Q: Two sequences are on the table, a target and a nanobody meant to bind it.
Target, a four-helix bundle protein from Candidatus Tenderia electrophaga: MNEYRFEEEETWKLARELAWDVYSITNRGAFAGDHRVRNSVRRASFAIMANIAEGVERGGTLEFVRYLSDAKDEVEELHHQLQQAEQKGFITEVARTRLDQTLESLGCMISGLMTSINQEFLNSGSVSVDYQVV
Starting nanobody: QVQLQESGGGLVQPGGSLRLSCAASGSLFGIFYMGWYRQDPGKGRELVALIFPDGFTFYAGSVKGRFTISRDNAKNTVYLEMSSLKPEDTAVYYCNALRMDPSGRQYDFWGQGTQVTVSS

Predicted complex (target, then binder):
């Protein structure tokens, strides 16, 4: 069993929690009247899950790091979209702040997982790689 | 408590189509996220498609445009229509049901899986 498997599960669970929170908040208020904004926010939240899942499928490979990097990009995209949603009055500052705290935690967990995978390759004496820690 | 039973798997040629079904028993089907995952031997499960209680759907990039998830709340059933199947779609496909209550507690249920094999 590789050392980052627990972190994979915790990261995945947090991504699912985020997706449920996004679903719940976008099922109310101004989101109900604007399916474009609702669907955009929901898409970003589930793209995080999808990229983590694709990475887990790769197991301890450097391709896993690339998928996790894509998941981080979706975290930043969702952060941007939530700020826009607040500016447009779709969510309150309190709701946006709560979701951002979850996003920040998820981003940190993704980065930690990427570091653990890279460290495992360095410690194992695996073949030399051209990539740097992202 | 929810129990899930997948069906519809089988052997199909590349380019072919299959329809998977997942029958759910138990109450409250309409409030669950429903999903399909797949797993190659020796690997973890990968998300294939997800459908929300209100019908919103999400697809993994590798299947987008080829697979369609749908749900029939009256029959407590979720479907995965698979078209343009490729050898890399060969896997055991699992149905999943997820719900969180307002306190954040997760209820997570899995089926036993159905084999899909794409080969000439």
């Amino acid at each position: 069993m590789n050392e980052y498997r627990f972190e994979e599960e915790e990261t995945w669970k947090l991504a699912r929690e985020l997706a449920w929170d996004v679903y719940s908040i976008t099922n109310r208020g101004a989101f109900a009247g604007d399916h474009r904004v609702r669907n955009s926010v929901r898409r970003a939240s589930f793209a995080i899950m999808a990229n983590i899942a694709e990475g887990v499928e790769r197991g301890g490979t450097l391709e896993f790091v690339r998928y996790l990097s894509d998941a981080k990009d979706e975290v930043e995209e969702l952060h941007h979209q939530l700020q826009q949603a607040e500016q447009k009055g779709f969510i309150t500052e309190v709701a946006r702040t709560r979701l951002d705290q979850t996003l920040e935690s998820l981003g940190c967990m993704i980065s930690g997982l990427m570091t653990s995978i890279n460290q495992e390759f360095l410690n194992s004496g695996s073949v030399s790689v051209d990539y740097q820690v992202v | 408590q929810v129990q899930l039973q997948e069906s519809g798997g089988g052997l199909v040629q590349p380019g072919g189509s299959l329809r998977l079904s997942c029958a759910a028993s138990g109450s409250l089907f309409g409030i669950f996220y429903m999903g399909w995952y797949r797993q190659d031997p020796g690997k973890g499960r990968e998300l294939v498609a997800l459908i929300f209680p209100d019908g919103f759907t999400f697809y993994a990039g590798s299947v987008k445009g080829r697979f369609t998830i749908s749900r029939d709340n009256a029959k407590n059933t979720v479907y995965l229509e698979m078209s343009s199947l490729k050898p890399e779609d060969t896997a055991v496909y699992y149905c999943n049901a997820l719900r969180m209550d307002p306190s954040g507690r997760q209820y997570d249920f899995w089926g036993q899986g159905t084999q899909v094999t794409v080969s000439s």
Where do they meet?

A: On helical faces of the target that carry aromatic residues (Trp12, Trp20, Tyr23, Phe46), basic ones (Arg16, Arg42, Arg43) and acidic ones (Glu54, Glu57). The binder's CDR2 does much of the work: Phe52, Phe56 and Phe58 pack around Phe46, while Asp54 forms a salt bridge with Arg42. In CDR1, Tyr33 packs on Trp20 and Tyr23. In CDR3, Met100 packs on Trp20 and Asp108 pairs with Arg16. All binding effects here, like the structures, come from computation, not measurement. Binder numbers simply count along the chain, not by an antibody scheme.

Q: Start in CDR3, with L98T. What does trading a greasy side chain for a small polar one do?

A: The substitution is predicted to leave the complex about as stable as before, so the running best remains the starting design. Leu98 only grazes the target's Arg16, and Thr98 does the same. Binder Tyr37 loses its packing on Trp12, at no clear cost. Probably little changes because residue 98 has little contact to lose.

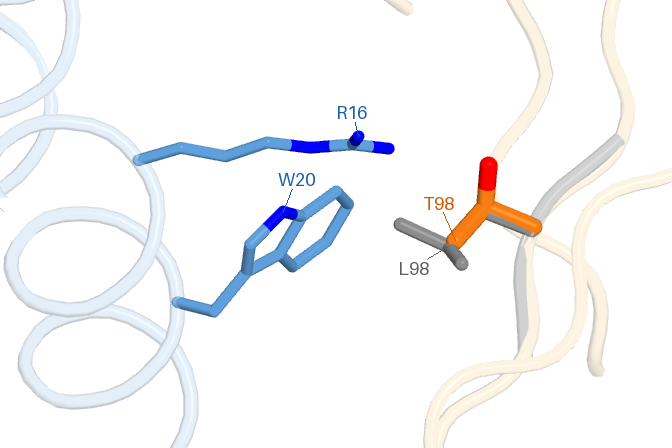
L98T in close-up near target residues Arg16 and Trp20, with the old side chain gray, the new one orange and the target blue. Here and below, any dashes link polar atoms that lie close in one sampled model; the text follows the consensus of the predictions, so the two can differ.

Q: Asp108, also in CDR3, holds Arg16 by charge. What about D108Y?

A: This mutant is predicted to be neither clearly more nor clearly less stable, and it is not carried forward. Tyr108 replaces the salt bridge with a hydrogen bond to Arg16 and packing against it. The binder also shifts: Phe32 gains Trp20, while Tyr33 loses Tyr23. A plausible reading is that an aromatic, polar side chain can make up for the lost charge pairing.

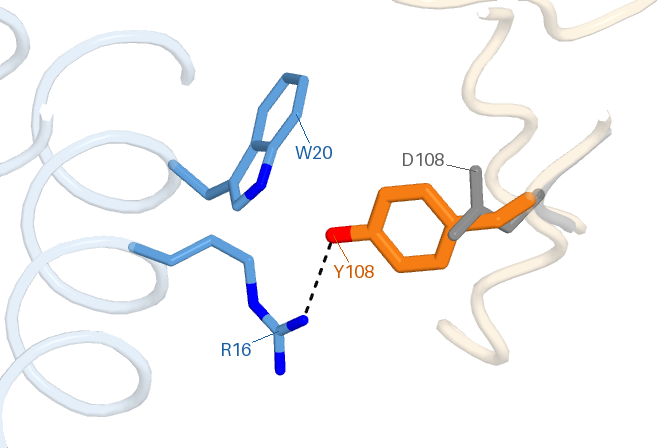
D108Y in close-up, with target residues Arg16 and Trp20.

Q: Now CDR2. Asp54 packs on the target's Tyr23 and pairs with Arg42. What follows from D54L?

A: D54L is predicted to destabilize the complex, and the starting design stays in place. The model no longer places the binder reliably, so contacts for Leu54 can't be read. The likely reason is charge: leucine cannot form a salt bridge with Arg42.

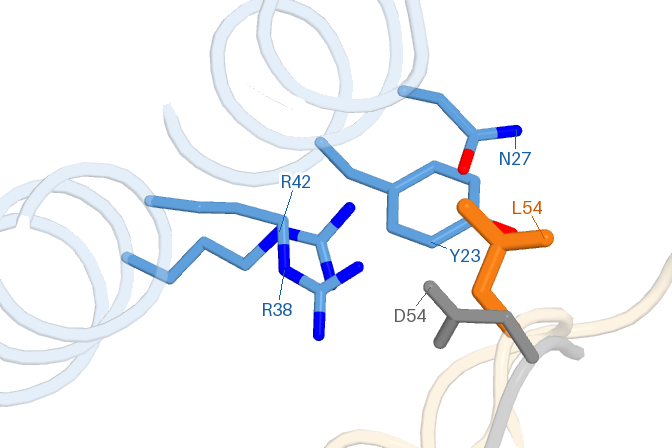
D54L in close-up, with target residues Tyr23, Asn27, Arg38 and Arg42.

Q: In CDR1, Tyr33 lies against Trp20 and Tyr23. What happens with Y33M?

A: Y33M is predicted to stabilize the complex and becomes the running best. Met33 keeps the packing on Trp20 but gives up Tyr23. Elsewhere, binder Arg99 now packs on Trp20 and Trp110 on Trp12. Methionine is nonpolar, which suits the face of a tryptophan, though the gain may owe as much to those new neighbors.

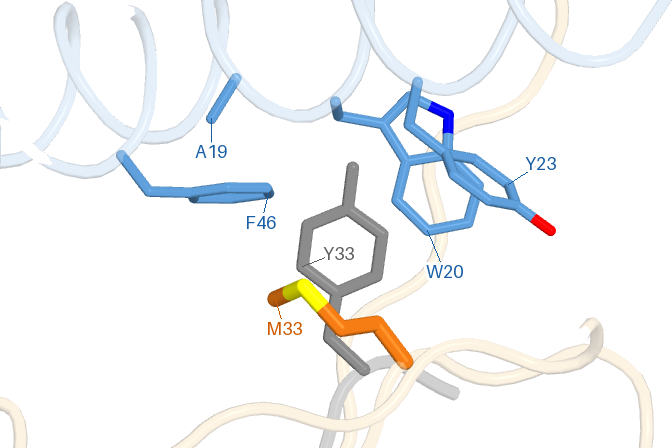
Y33M in close-up, with target residues Ala19, Trp20, Tyr23 and Phe46.

Q: With Met33 in place, consider Phe56 in CDR2, which touches Asn39, Arg42, Arg43 and Phe46. What does F56Y, one added hydroxyl, do?

A: It is predicted to destabilize the complex, so Phe56 stays. Tyr56 still packs on Phe46 but loses Asn39 and both arginines. There are gains nearby: Asp54 hydrogen-bonds to Tyr23, Phe58 reaches Met49, and the backbone of Arg45 hydrogen-bonds to Trp12. They don't appear to make up for the contacts lost at residue 56.

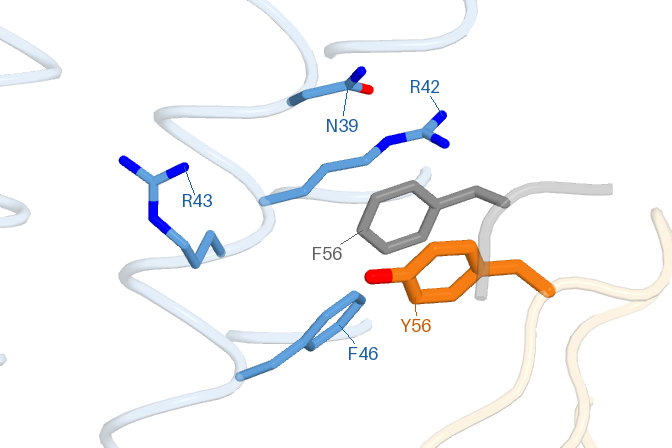
F56Y in close-up, with target residues Asn39, Arg42, Arg43 and Phe46.

Q: Phe52, also in CDR2, packs on Trp20, Tyr23 and Phe46. How does F52H fare?

A: The prediction is a less stable complex, and the substitution is dropped. His52 keeps Tyr23 and Phe46 but loses Trp20, while Leu47 picks up Ala50. A smaller, more polar ring probably covers this aromatic patch less well.

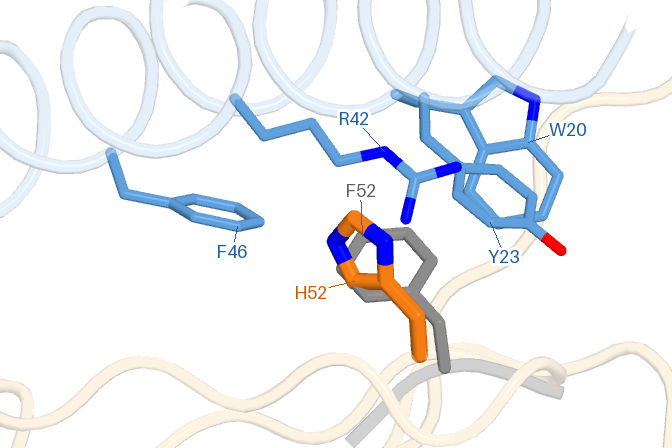
F52H in close-up, with target residues Trp20, Tyr23, Arg42 and Phe46.

Q: Return to Asp54, still paired with Arg42. Would a tyrosine, D54Y, behave differently from leucine?

A: D54Y is predicted to destabilize the complex strongly, and the running best is unchanged. Again there is no trustworthy placement of the binder. Like leucine, tyrosine lacks the negative charge that pairs with Arg42, and that shared loss is the simplest explanation for both mutants.

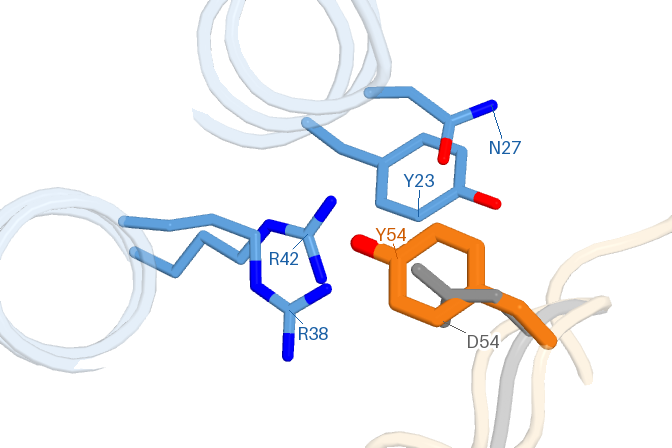
D54Y in close-up, with target residues Tyr23, Asn27, Arg38 and Arg42.

Q: And at position 52, an acid in place of the aromatic ring: F52D?

A: F52D is predicted to stabilize the complex and joins Y33M in the running best. Asp52 gives up Trp20 and Phe46, keeps Tyr23, and gains a salt bridge with Arg42. Leu47 also packs on Ala50, and Phe58 on Arg43. The new charge pairing probably outweighs the lost ring, something His52 did not offer.

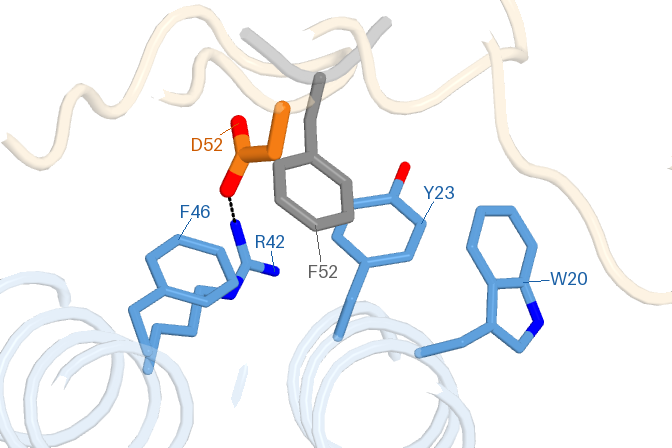
F52D in close-up, with target residues Trp20, Tyr23, Arg42 and Phe46.

Q: Now F56R, which puts a long, positive side chain where Phe56 packs on Asn39, Arg42, Arg43 and Phe46. What is the effect?

A: Alone, F56R is predicted to destabilize the complex strongly, and it is not kept. The binder's position becomes uncertain, so Arg56 has no contacts worth reading. One possible reason is that its positive charge sits poorly beside Arg42 and Arg43 in this version of the binder.

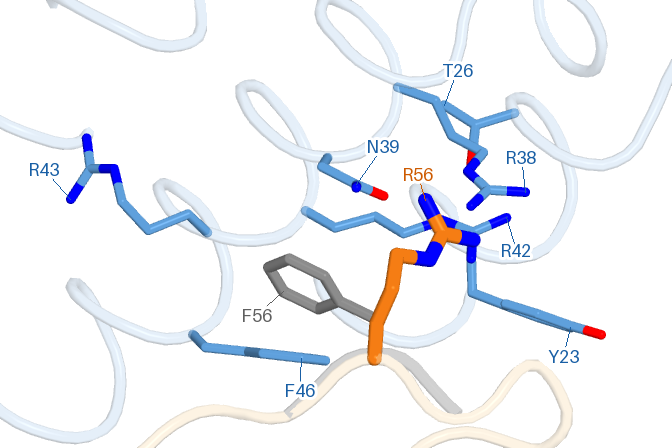
F56R in close-up, with target residues Tyr23, Thr26, Arg38, Asn39, Arg42, Arg43 and Phe46.

Q: Suppose the same arginine comes with a charge reversal in CDR3, F56R/R105D. Arg105 has no steady contact with the target. Does the pair do better?

A: No, the double mutant is also predicted to be strongly destabilizing, and the running best stands. Neither new side chain is placed with confidence. Removing a positive charge at 105 does not rescue Arg56, and the effect of R105D by itself remains unknown.

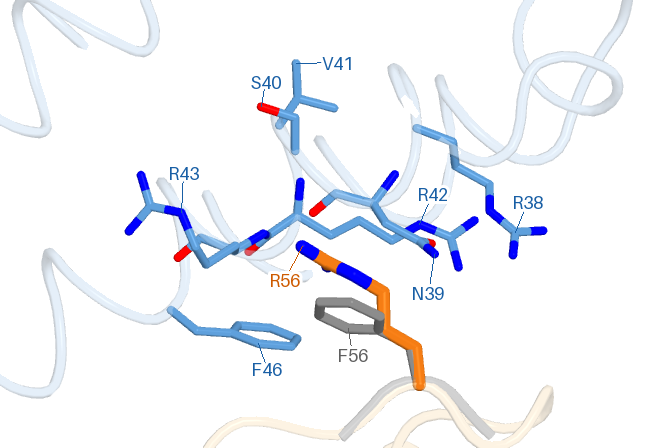
F56R from the F56R/R105D mutant in close-up, with target residues Arg38, Asn39, Ser40, Val41, Arg42, Arg43 and Phe46.

Q: Tyr107, in CDR3, has no steady contact with the target either. What does Y107T do?

A: It is predicted to destabilize the complex strongly, so Tyr107 stays. The modelled pose is no longer dependable. Contacts don't explain this, since Tyr107 had none to lose; the large aromatic side chain may instead support the shape of the binder itself.

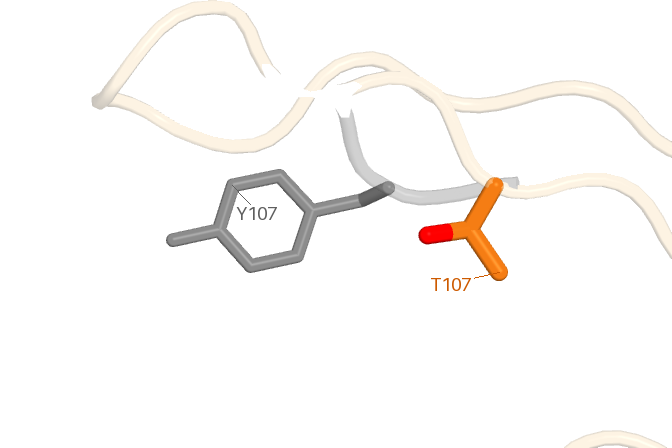
Y107T in close-up, with no target residue near enough to be drawn.

Q: Phe58, in CDR2, packs on Arg43, Phe46, Ala47 and Ala50. What about F58L, which stays greasy but loses the ring?

A: F58L is predicted to be strongly destabilizing and is set aside. Leu58 still packs on Phe46 and Ala50 and adds Met49, but the binder shifts and Leu50 loses Phe46. New hydrogen bonds, from the Gly61 backbone to Glu54 and from Ser62 to Glu57, do not compensate. The smaller, non-aromatic side chain probably fills this spot less well.

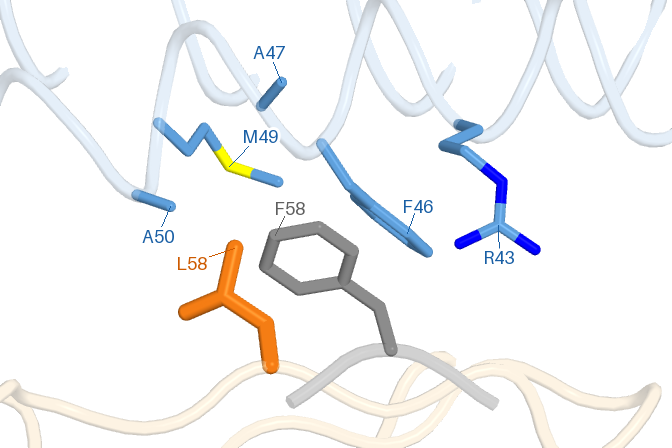
F58L in close-up, with target residues Arg43, Phe46, Ala47, Met49 and Ala50.

Q: Try arginine 56 with a different partner, F29D/F56R. Phe29 is in CDR1, with no steady target contact. What does this pair do?

A: Together they are predicted to stabilize the complex, and both enter the running best. Arg56 packs on Arg42, Arg43 and Phe46 and hydrogen-bonds to Tyr23. The binder shifts, and Phe32 now packs on Ala19, Trp20 and Tyr23, while Tyr37 loses Trp12 and Leu47 loses Ala50. F56R fails without F29D on this same background, so the partner matters, though Asp29 touches nothing on the target. Its negative charge may help offset the added positive one, but F29D alone is untested.

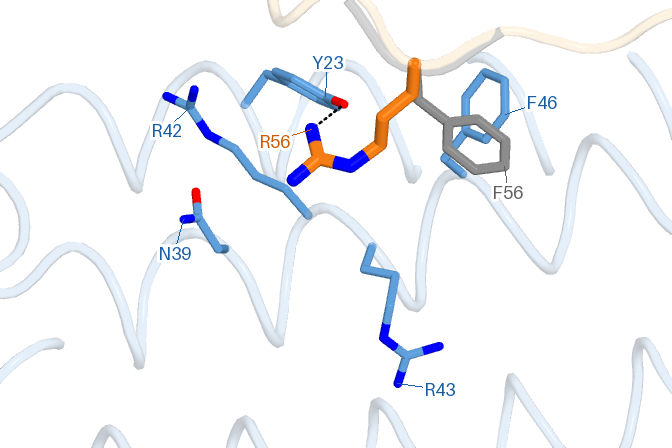
F56R from the F29D/F56R mutant in close-up, with target residues Tyr23, Asn39, Arg42, Arg43 and Phe46.

Q: Asp101, in CDR3, makes no steady target contact. What does D101S change?

A: D101S is predicted to stabilize the complex and is carried forward. Ser101 doesn't touch the target either, so any benefit must be indirect. Elsewhere, the Gly61 backbone gains a hydrogen bond to Glu57, and Lys64 a salt bridge with Glu54. These fit the improvement, but how residue 101 would bring them about is unclear.

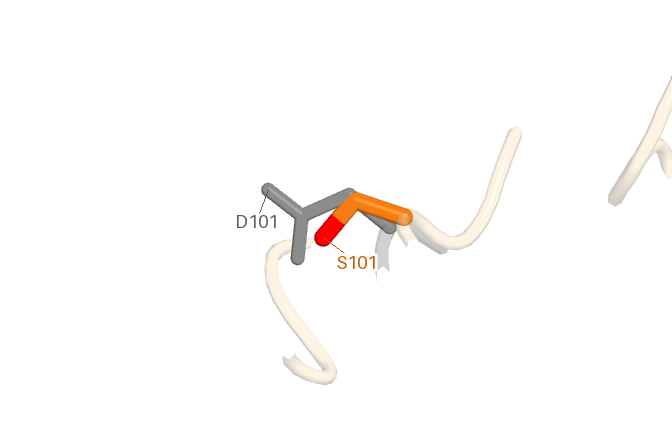
D101S in close-up, with no target residue near enough to be drawn.

Q: Next, F32W/L50Q. Phe32 packs on Ala19, Trp20 and Tyr23, and Leu50 in CDR2 packs on Trp12. Do a bigger ring and a polar side chain work here?

A: The pair is predicted to destabilize the complex strongly, and neither substitution is kept. The binder can't be placed with confidence. Tryptophan may be too bulky for Phe32's spot, and glutamine is a more polar partner for Trp12, but the two effects can't be separated.

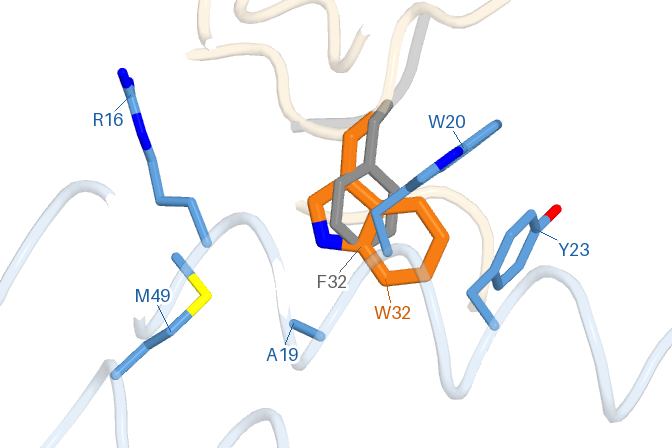
F32W from the F32W/L50Q mutant in close-up, with target residues Arg16, Ala19, Trp20, Tyr23 and Met49.

Q: What of L50Y/F58G? Phe58 now packs on Phe46, Ala50, Ala53 and Glu54.

A: This mutant is predicted to be strongly destabilizing too, and the running best holds. No reliable pose emerges. Glycine has no side chain to replace Phe58's packing, which is a likely cost, but L50Y could contribute as well.

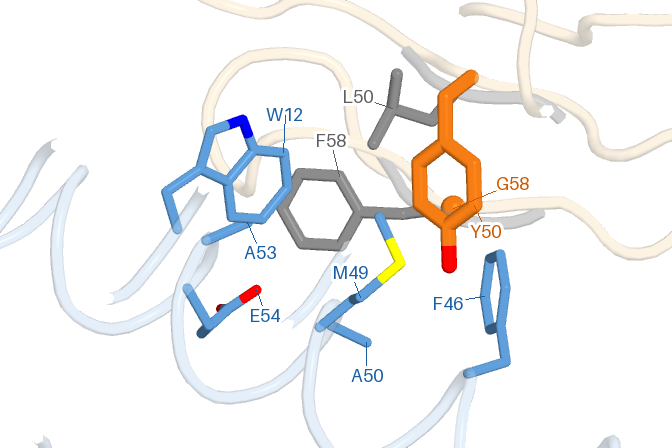
L50Y/F58G in close-up, with target residues Trp12, Phe46, Met49, Ala50, Ala53 and Glu54.

Q: And P53K/F58Y, which keeps a ring at 58 and puts a positive charge where Pro53 packs on Tyr23?

A: The prediction is strong destabilization, so both residues revert. Tyr58 retains Phe46, Ala50 and Ala53 and hydrogen-bonds to Glu54, yet Lys64 loses its salt bridge with that same glutamate. Lys53 hydrogen-bonds to Asn27 but sits near the like-charged Arg42. That repulsion is a plausible cost, though the pair doesn't show which substitution does the harm.

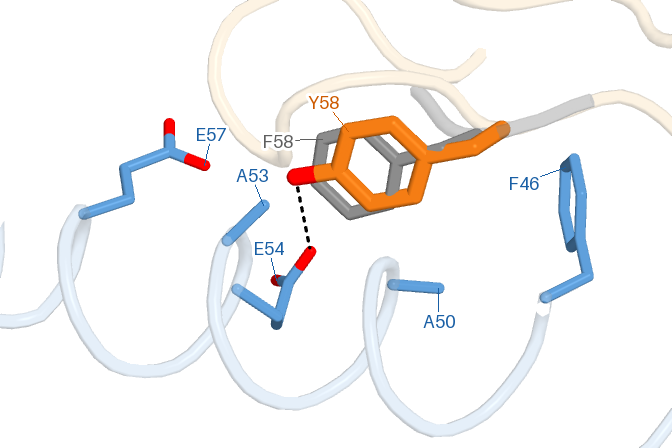
F58Y from the P53K/F58Y mutant in close-up, with target residues Phe46, Ala50, Ala53, Glu54 and Glu57.

Q: Met100, in CDR3, packs on Trp20. What does the larger M100W do?

A: M100W is predicted to destabilize the complex strongly, and Met100 stays. Trp100 keeps Trp20 and even adds Glu17, so the contacts don't explain the loss. The extra bulk may simply fit poorly.

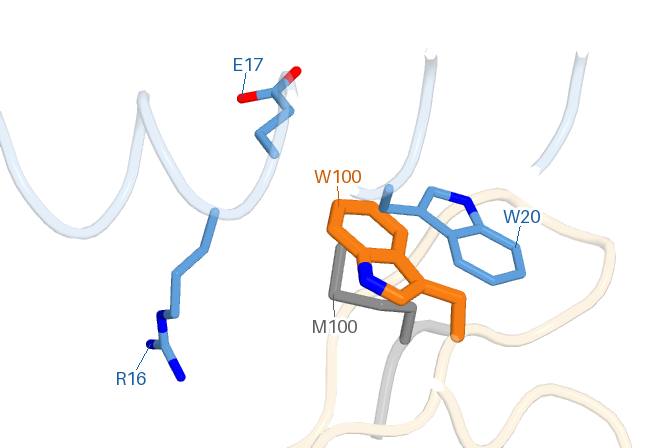
M100W in close-up, with target residues Arg16, Glu17 and Trp20.

Q: Which design comes out on top, then?

A: The one carrying F29D, Y33M, F52D, F56R and D101S, predicted to form a far more stable complex than the starting nanobody.
Final nanobody: QVQLQESGGGLVQPGGSLRLSCAASGSLDGIFMMGWYRQDPGKGRELVALIDPDGRTFYAGSVKGRFTISRDNAKNTVYLEMSSLKPEDTAVYYCNALRMSPSGRQYDFWGQGTQVTVSS

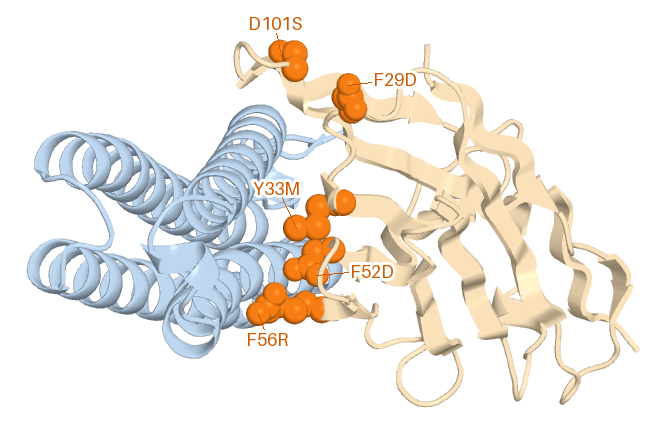
The whole final complex, with the target pale blue, the binder pale orange and the side chains that differ from the start as orange spheres.

Q: What does this target want from a binder?

A: The predictions favor acids facing Arg42. Keep Asp54, since both uncharged replacements fail, and prefer aspartate to phenylalanine or histidine at 52. In the final model Asp54 holds the salt bridge, while Asp52 packs on Phe46.

Position 56 favors arginine, but only shown alongside Asp29; there it packs on Arg42, Arg43 and Phe46 and hydrogen-bonds to the backbone of Asn39. Position 58 favors phenylalanine against Phe46, Ala50 and Ala53. Leucine fails there on its own; glycine and tyrosine fail only in pairs, so the case against them is weaker.

Around Trp20, the predictions favor Phe32 and a methionine at both 33 and 100, with tryptophan at 100 best avoided. Leu50 on Trp12 and Pro53 on Tyr23 also look worth keeping, though their replacements were tested only in pairs. At the edges, Asp108 pairs with Arg16, where tyrosine seems to serve about as well, and Lys64 pairs with Glu54.

Finally, look beyond direct contacts: residues 29, 101 and 107 don't touch the target, yet substitutions there accompany large changes in the predictions. What to avoid, above all, is losing the negative charge at 54, trimming Phe58, or adding a positive charge near the arginines without testing what accompanies it.